# Reading a minibinder interface with a nuclear transport factor 2 family protein

The target is a nuclear transport factor 2 family protein from Cytophagales, possibly one domain of it: MKNLYLLIGLLIVLSCNDAEKQSEADFVQQIESVEKSFNDMAAKEGVKAAFLEFVAEDGVINRRGRVFQGKKEIEEYFDSQTLREVQLQWQPEFIDVSESGDMAYTYGQFTFSAKDTTGQSIESAGIFHTVWKRQKTGEWKFVYD

The starting design is a 63-residue minibinder: RYRLFYSESLQPHLRRYRELFAEEGVLADRGGDDFDDLVDYLIENIVNGDITFDQAVAALRAA

Folding the sequences together gives this model.
């Protein structure tokens, strides 16, 4: 009886440790996948559509010190933008997931190109920093970009 | 992603848009630090997607 409890306890600890390692690797892979899906949707369906799809209900964007909170304000921000033919490309260079798998943050380099209303080309690059939160559905949505 | 234009990214746009403003005739015989600051501010707003080129020209004509 005592030796059986020790074996069961050891097996539970080993299984729990392996499951924890599997869960972390799985969450990092999920963040890699959601960042890729976000980038791919921005390329195929446009930046506005991608941001509205991937933002959490209570998520925000910060643009030059102005915070736009929630899908309505974020949609209005993008609708006010005058640049056209926007191309935005990125890949996370860093991913970190919370121990519990409920939050993650990413950063990396992005490139941006667009045209103004006269057809003048605008090109830029920089570093993004995004905070992701796992939703009750299991989906990842960004809460800060 | 849309966060910031850094100064090195902005400089080529400053030159190009000043040329476009000159073609519109809104720079001729004008200068000084306040005017140059207004021009740079308007260019920054164009490249950040806040205003159009025509809106910037109109602002310079009104100034």
């Amino acid at each position: 009886m005592k030796n059986l409890y020790l074996l069961i306890g050891l097996l539970i600890v080993l299984s729990c440790n392996d499951a924890e390692k599997q869960s972390e690797a799985d969450f990092v892979q999920q963040i890699e996948s959601v960042e890729k899906s976000f980038n791919d949707m921005a390329a195929k369906e446009g930046v506005k559509a991608a941001f509205l799809e991937f933002v959490a209900e209570d998520g925000v964007i910060n643009r030059r010190g102005r915070v736009f909170q929630g899908k309505k304000e974020i949609e209005e921000y993008f609708d006010s933008q005058t640049l056209r033919e926007v191309q935005l490309q990125w890949q996370p260079e860093f991913i970190d997931v919370s121990e519990s798998g409920d939050m993650a943050y990413t950063y990396g380099q992005f490139t941006f190109s667009a045209k103004d209303t006269t057809g003048q080309s605008i090109e830029s690059a920089g570093i993004f920093h995004t905070v992701w939160k796992r939703q009750k559905t299991g989906e990842w949505k960004f809460v800060y970009d | 992603r849309y966060r910031l234009f850094y100064s090195e990214s902005l400089q080529p746009h400053l030159r190009r848009y000043r040329e476009l403003f000159a073609e519109e005739g809104v720079l001729a015989d004008r200068g000084g630090d306040d005017f140059d600051d207004l021009v740079d501010y308007l260019i920054e707003n164009i490249v950040n997607g806040d205003i159009t080129f025509d809106q910037a020209v109109a602002a310079l004509r009104a100034a």

In the starting model, the binder's N-terminal Arg1 reaches a pocket lined by the target's Phe38, Phe51, Trp90 and Phe128, with Glu35 and Asp145 nearby. Binder helix 1 lies along the target's Asp116 to Ile122 stretch, while the end of helix 2 and the following loop face target Arg64 and Thr82. All structures and changes in binding described here are predictions, and none has been measured.

## Trial 1: R1Y

The calculation neither favors nor disfavors R1Y relative to the starting design. Binder Arg1 forms salt bridges with the target's Glu35 and Asp145, hydrogen bonds to Thr130 and rests among the pocket's aromatic rings. Tyrosine keeps no persistent contact, and the pose shifts. The contacts do not explain why this costs so little. Arg1 stays.

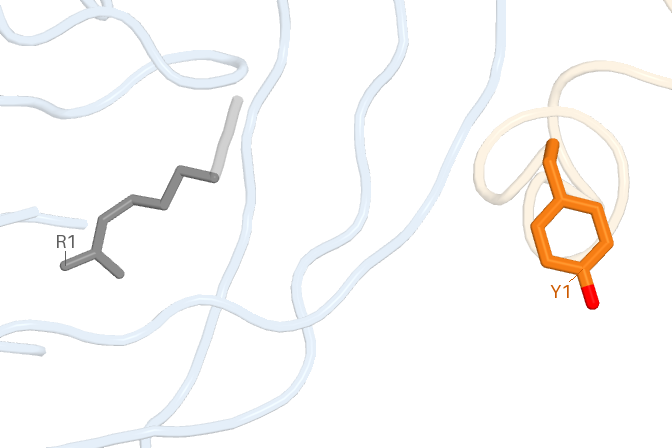
R1Y with the old binder laid onto the new pose and no target residue near enough to draw; close-ups show old side chains in gray, new ones in orange and target residues in blue. These views use one predicted model apiece and draw its polar contacts as dashes; the text counts only contacts that most of the models share.

## Trial 2: I46L

I46L is disfavored by the calculation. Ile46, in binder helix 2, only grazes the target's Leu83, Asp116 and Ile122, and leucine grazes just Leu83. Binder Tyr17 also stops resting against target Gln120. Isoleucine's particular shape may help support the neighboring interface, and it is kept.

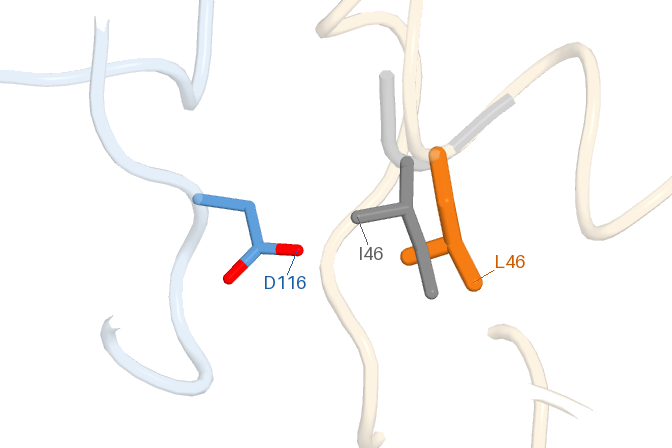
I46L beside target Asp116.

## Trial 3: F53E

The calculation strongly disfavors F53E. Phe53, in binder helix 3, lies against target Thr118, whereas the glutamate variant cannot be placed reliably on the target. A negative charge may be unwelcome so near the target's Asp116, although that is only an inference. Phe53 remains.

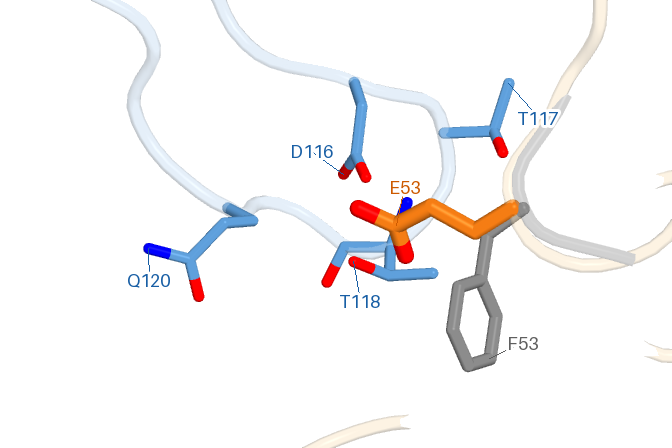
F53E, with the variant laid onto the earlier design's pose, near target Asp116, Thr117, Thr118 and Gln120.

## Trial 4: N48G

N48G leaves the prediction essentially unchanged. Asn48, at the end of binder helix 2, leans on target Arg64, which glycine only brushes. Binder Asn45 gains a hydrogen bond to that arginine, while Arg1 loses its salt bridge to target Glu35. The asparagine side chain seems to contribute little, but the starting design remains the running best.

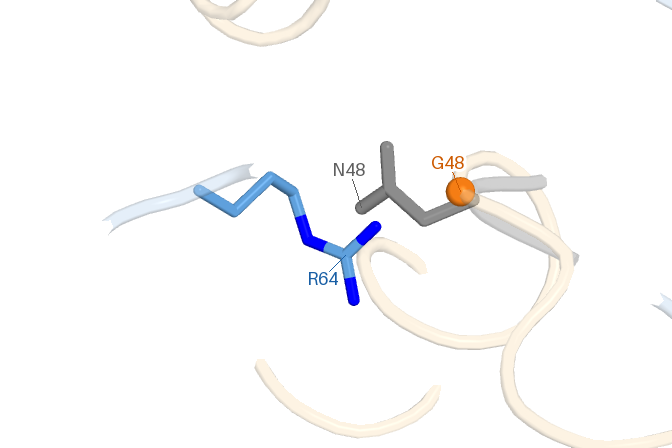
N48G beside target Arg64.

## Trial 5: I46Y

I46Y is heavily disfavored by the calculation. Isoleucine's light contacts with target Leu83, Asp116 and Ile122 give way to a complex with no dependable pose. Together with the leucine result, this suggests a snug space that accepts neither different branching nor a bulky ring. Ile46 stays.

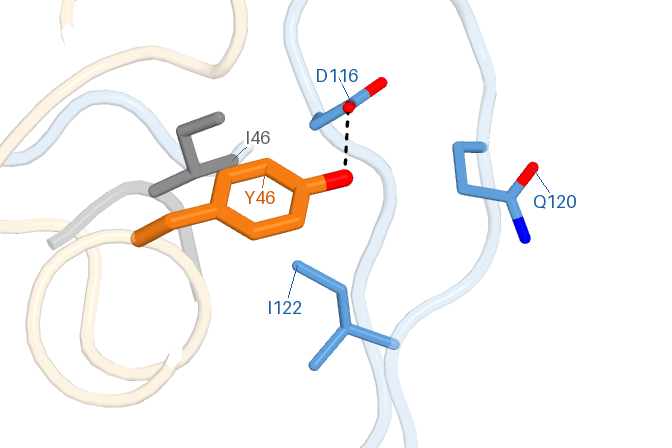
I46Y with target Asp116, Gln120 and Ile122.

## Trial 6: H13Y

H13Y is favored by the calculation and becomes the running best. His13, in binder helix 1, rests on target Ile122. Tyrosine preserves that contact and adds a hydrogen bond to the backbone of target Glu123. Its ring can cover a nonpolar side chain while its hydroxyl reaches the strand beyond, a plausible source of the gain.

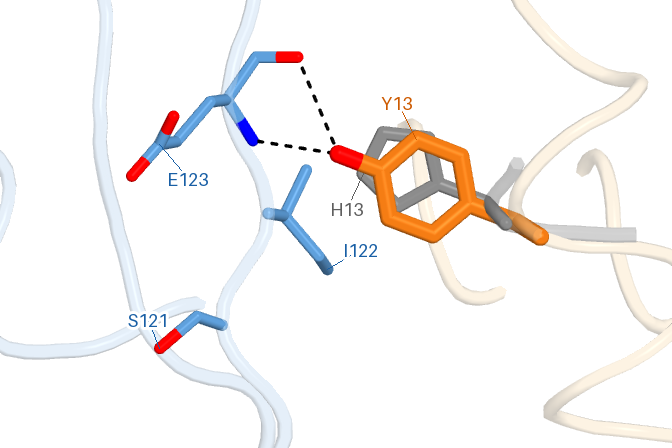
H13Y with target Ser121, Ile122 and Glu123.

## Trial 7: N48Y

The calculation favors N48Y, which joins Tyr13 in the running best. Both asparagine and tyrosine lie against target Arg64, but an aromatic ring offers a broader face for the arginine's flat, charged end. Elsewhere, binder Arg16 gains a hydrogen bond to the target's Ser121 backbone, and binder Arg3 meets target Phe112. The benefit may therefore be partly indirect.

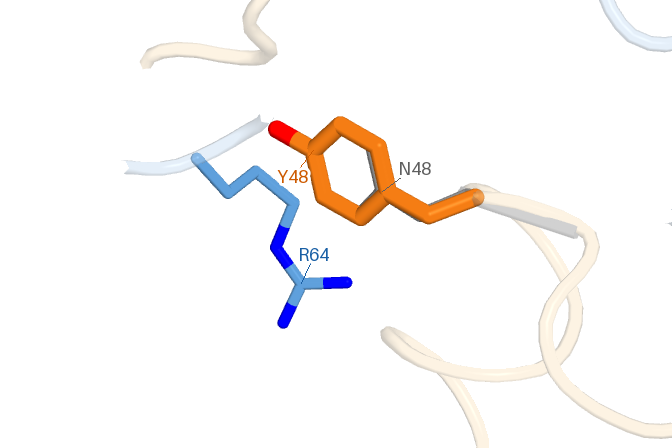
N48Y beside target Arg64.

## Trial 8: Y17H

Y17H is strongly disfavored by the calculation. Tyr17, in binder helix 1, hydrogen bonds to target Asp116 and presses against both Asp116 and Gln120. Histidine keeps the hydrogen bond and the Gln120 contact but loses the packing with Asp116, and binder Arg1 sheds some pocket contacts. The larger ring appears to matter beyond its hydrogen bond, and Tyr17 is retained.

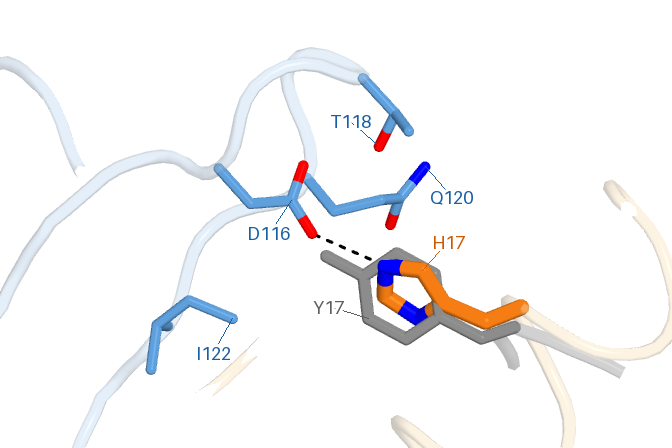
Y17H with target Asp116, Thr118, Gln120 and Ile122.

## Trial 9: Y13Q

With Y13Q, the design is sharply disfavored by the calculation. Glutamine still touches target Ile122 and hydrogen bonds to the Glu123 backbone, so the local contacts do not explain the drop. Farther away, binder Arg3 loses target Phe110 and Phe112. A rigid ring may seat the binder better than a flexible amide. Tyr13 stays.

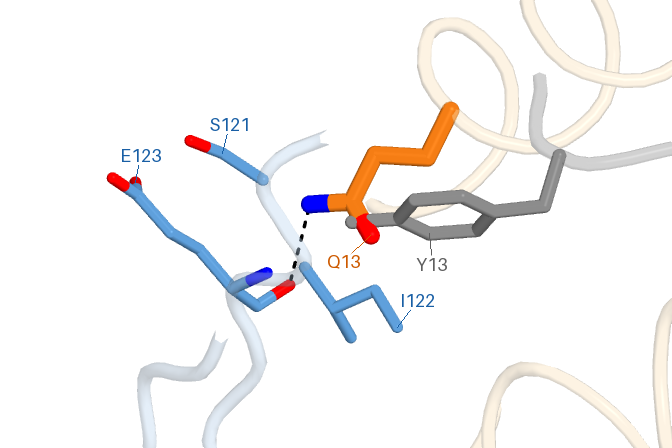
Y13Q with target Ser121, Ile122 and Glu123.

## Trial 10: F5W

The calculation disfavors F5W. Phe5, in the binder's N-terminal loop, sits against target Ser124, which tryptophan only skims. Binder Arg3 also loses its contacts with target Phe112 and Ser124. The larger ring may fit this surface poorly and disturb the loop, so Phe5 is kept.

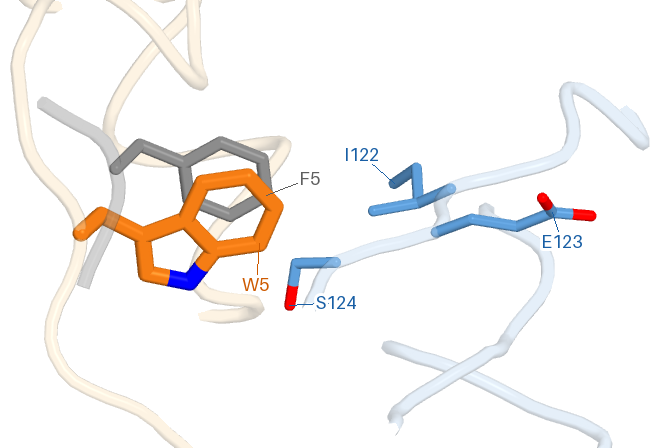
F5W with target Ile122, Glu123 and Ser124.

## Trial 11: G49T

G49T is disfavored by the calculation, and by a wide margin. Gly49, in the loop after binder helix 2, hydrogen bonds through its backbone to target Thr82. With threonine, the model finds no trustworthy arrangement of the complex. Glycine permits turns and close approaches that a branched side chain could obstruct. Gly49 remains.

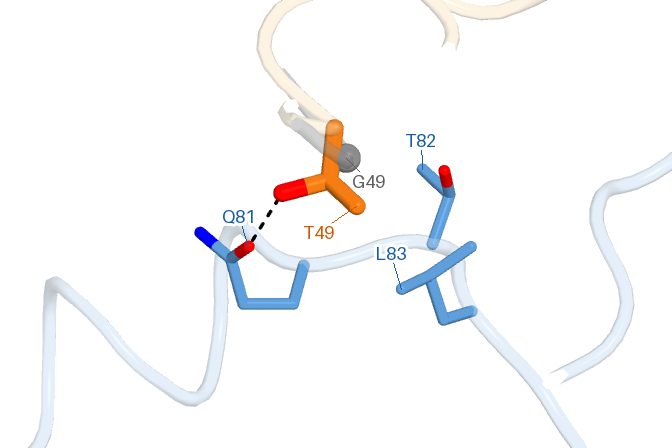
G49T with target Gln81, Thr82 and Leu83.

## Trial 12: Y6D and R15E

Together, Y6D and R15E are favored by the calculation, and both enter the running best. Neither position 6 in the binder's N-terminal loop nor position 15 in helix 1 makes a lasting target contact, before or after. Binder Arg3 even loses target Phe110 and Ser124, so the contacts do not account for the gain. The more negative charge may affect the binder's own conformation, but neither substitution can be credited alone.

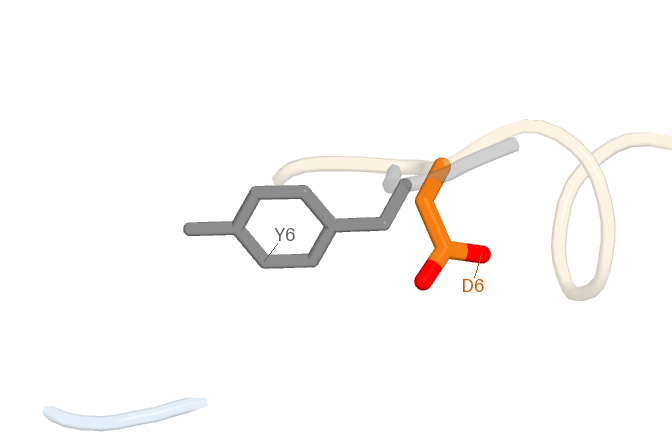
Y6D, with no target residue near enough to draw.

## Trial 13: Y2D

The calculation is indifferent to Y2D. Binder Tyr2 lies against target Arg63 and Arg64. Aspartate keeps the Arg63 contact and hydrogen bonds to the Arg64 backbone, without forming a salt bridge. The binder's Arg1 and Arg3 gain target Phe110, while Arg16 loses its bond to target Ser121. These exchanges may roughly cancel, and Tyr2 stays.

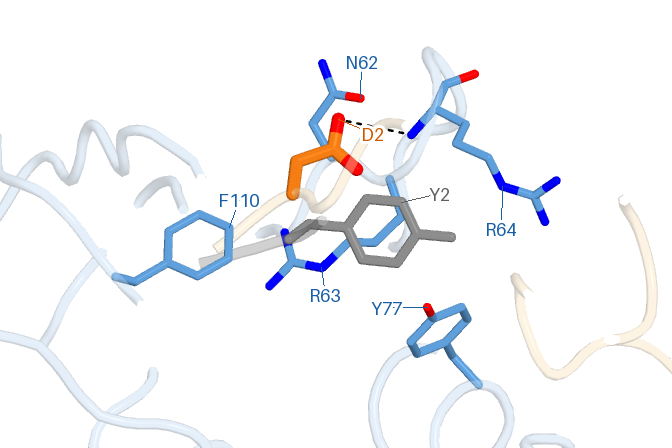
Y2D with target Asn62, Arg63, Arg64, Tyr77 and Phe110.

## Trial 14: Y13Q

Y13Q, now in the design carrying Asp6 and Glu15, is disfavored by the calculation. This time glutamine makes only glancing contact with target Ser121, Ile122 and Glu123, and the hydrogen bond to Glu123 disappears. Binder Arg16 also lets go of the target's Ser121 backbone. Tyrosine thus outperforms glutamine in both backgrounds and is kept.

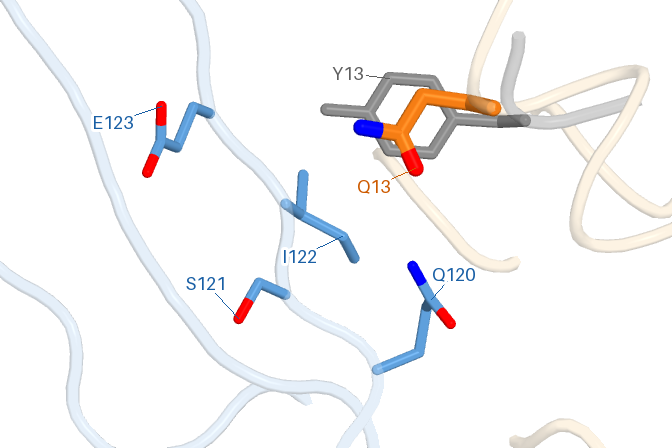
Y13Q with target Gln120, Ser121, Ile122 and Glu123.

## Trial 15: Y48D

The calculation disfavors Y48D. Aspartate stays against target Arg64 and adds a salt bridge that tyrosine cannot make, but binder Glu44 loses its own bridge to that arginine. The new charge may simply replace an existing partner while giving up the aromatic face. Tyr48 remains.

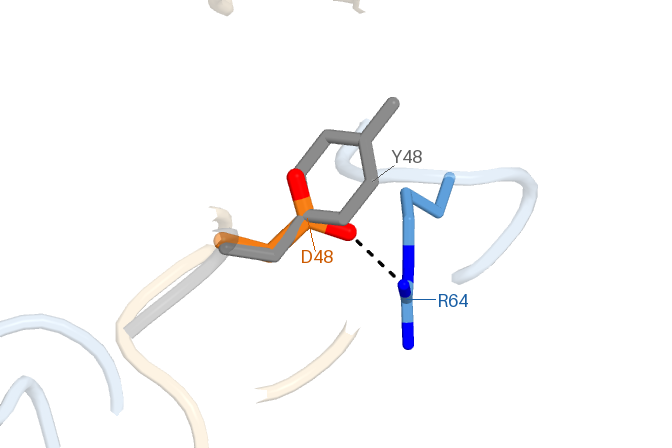
Y48D beside target Arg64.

## Trial 16: F53P

F53P is neither favored nor disfavored by the calculation. Like phenylalanine, proline rests on target Thr118, and it also reaches Asp116. An aromatic ring therefore seems unnecessary at this binder position. Given the glutamate result, a nonpolar surface may be what counts. The running best keeps Phe53.

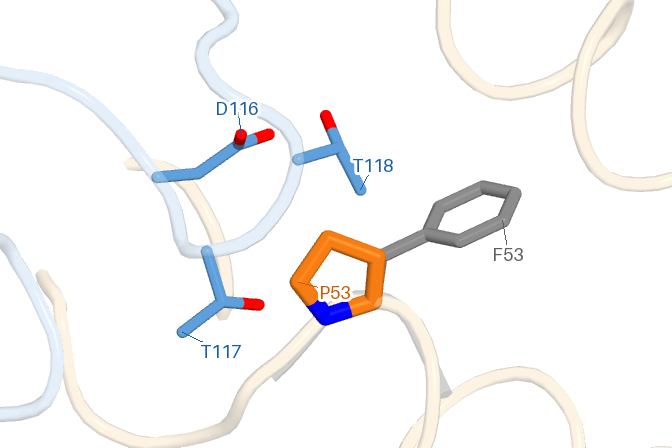
F53P with target Asp116, Thr117 and Thr118.

## Trial 17: R1A

R1A makes no appreciable difference to the prediction. Alanine gives up arginine's salt bridges and aromatic contacts, instead touching target Tyr144 and forming a backbone hydrogen bond with His129. Binder Tyr2 now meets target Phe110 and Phe128, and binder Leu4 also meets Phe110. The loop seems able to compensate by rearranging. Arg1 is retained.

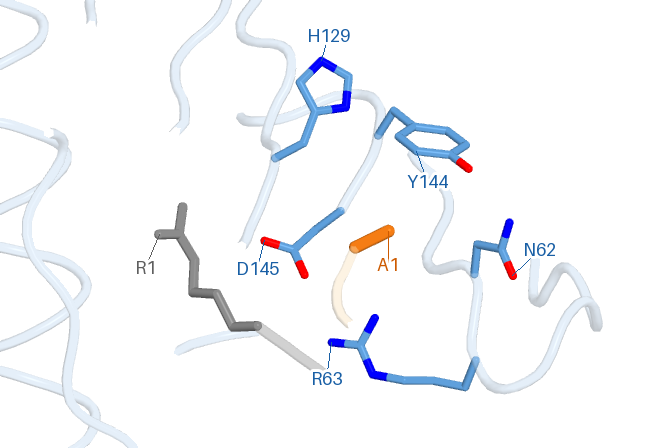
R1A, with the old binder laid onto the new pose, near target Asn62, Arg63, His129, Tyr144 and Asp145.

## Trial 18: R1N and G49L

The combination of R1N and G49L is strongly disfavored by the calculation. Binder Asn1 loses arginine's salt bridges, touches target Asn62 and bonds to the His129 backbone, with a loop rearrangement resembling the alanine variant's. Binder Leu49 preserves the hydrogen bonds to target Thr82 and adds contact with Leu83.

Earlier trials make position 49 the likelier cause, since position 1 tolerates other changes and G49T is poorly tolerated. Still, neither substitution is tested alone, and neither is kept.

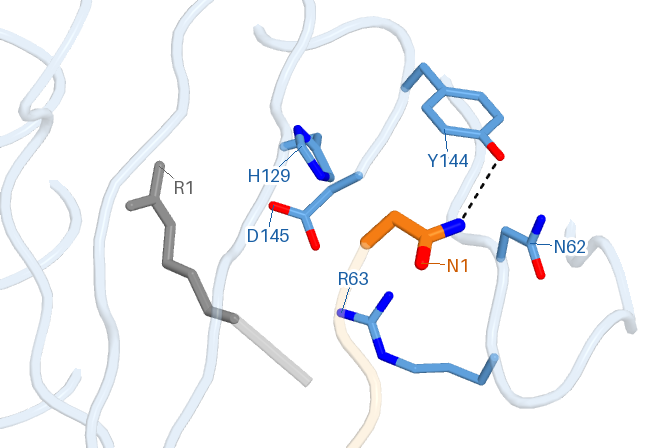
R1N, with the old binder laid onto the new pose, near target Asn62, Arg63, His129, Tyr144 and Asp145.

## The resulting design and what the target wants

The best design overall comes from trial 12 and carries Y6D, H13Y, R15E and N48Y: RYRLFDSESLQPYLERYRELFAEEGVLADRGGDDFDDLVDYLIENIVYGDITFDQAVAALRAA

The calculation favors it over the start by a large margin, and its interface is predicted with confidence.

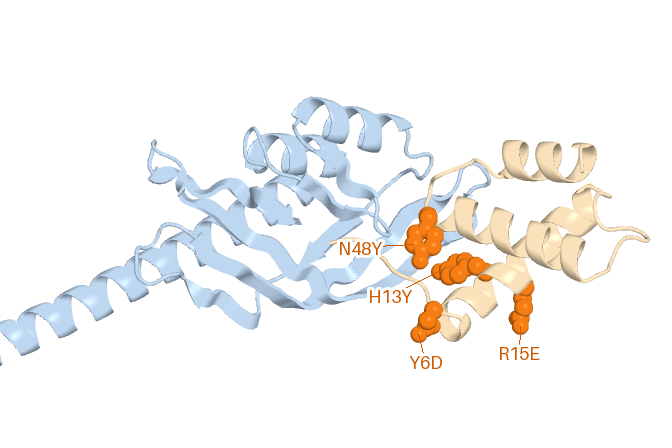
The whole final complex, with the target in pale blue, the binder in pale orange and side chains that differ from the start as orange spheres.

The predictions favor tyrosine at binder positions 13, 17 and 48. Tyr13 covers target Ile122 and bonds to the Glu123 backbone, Tyr17 fits against Asp116 and Gln120, and Tyr48 lies along Arg64, which binder Glu44 and Asp50 already supply with salt bridges. Smaller polar replacements fare worse even when they keep a hydrogen bond or add a charge pair.

Fit appears to matter elsewhere. The predictions prefer glycine at binder position 49 beside target Thr82, isoleucine over leucine or tyrosine at 46, and phenylalanine over tryptophan at 5. Position 53, against target Thr118, accepts phenylalanine or proline, but glutamate is best avoided. Asp6 and Glu15 are favored as a pair, without a clear structural reason. Despite its many contacts, Arg1 can give way to alanine or tyrosine with little predicted change, and Tyr2 tolerates aspartate, so the predictions put more weight on preserving the helix tyrosines and the glycine turn than on the identity of these first two residues.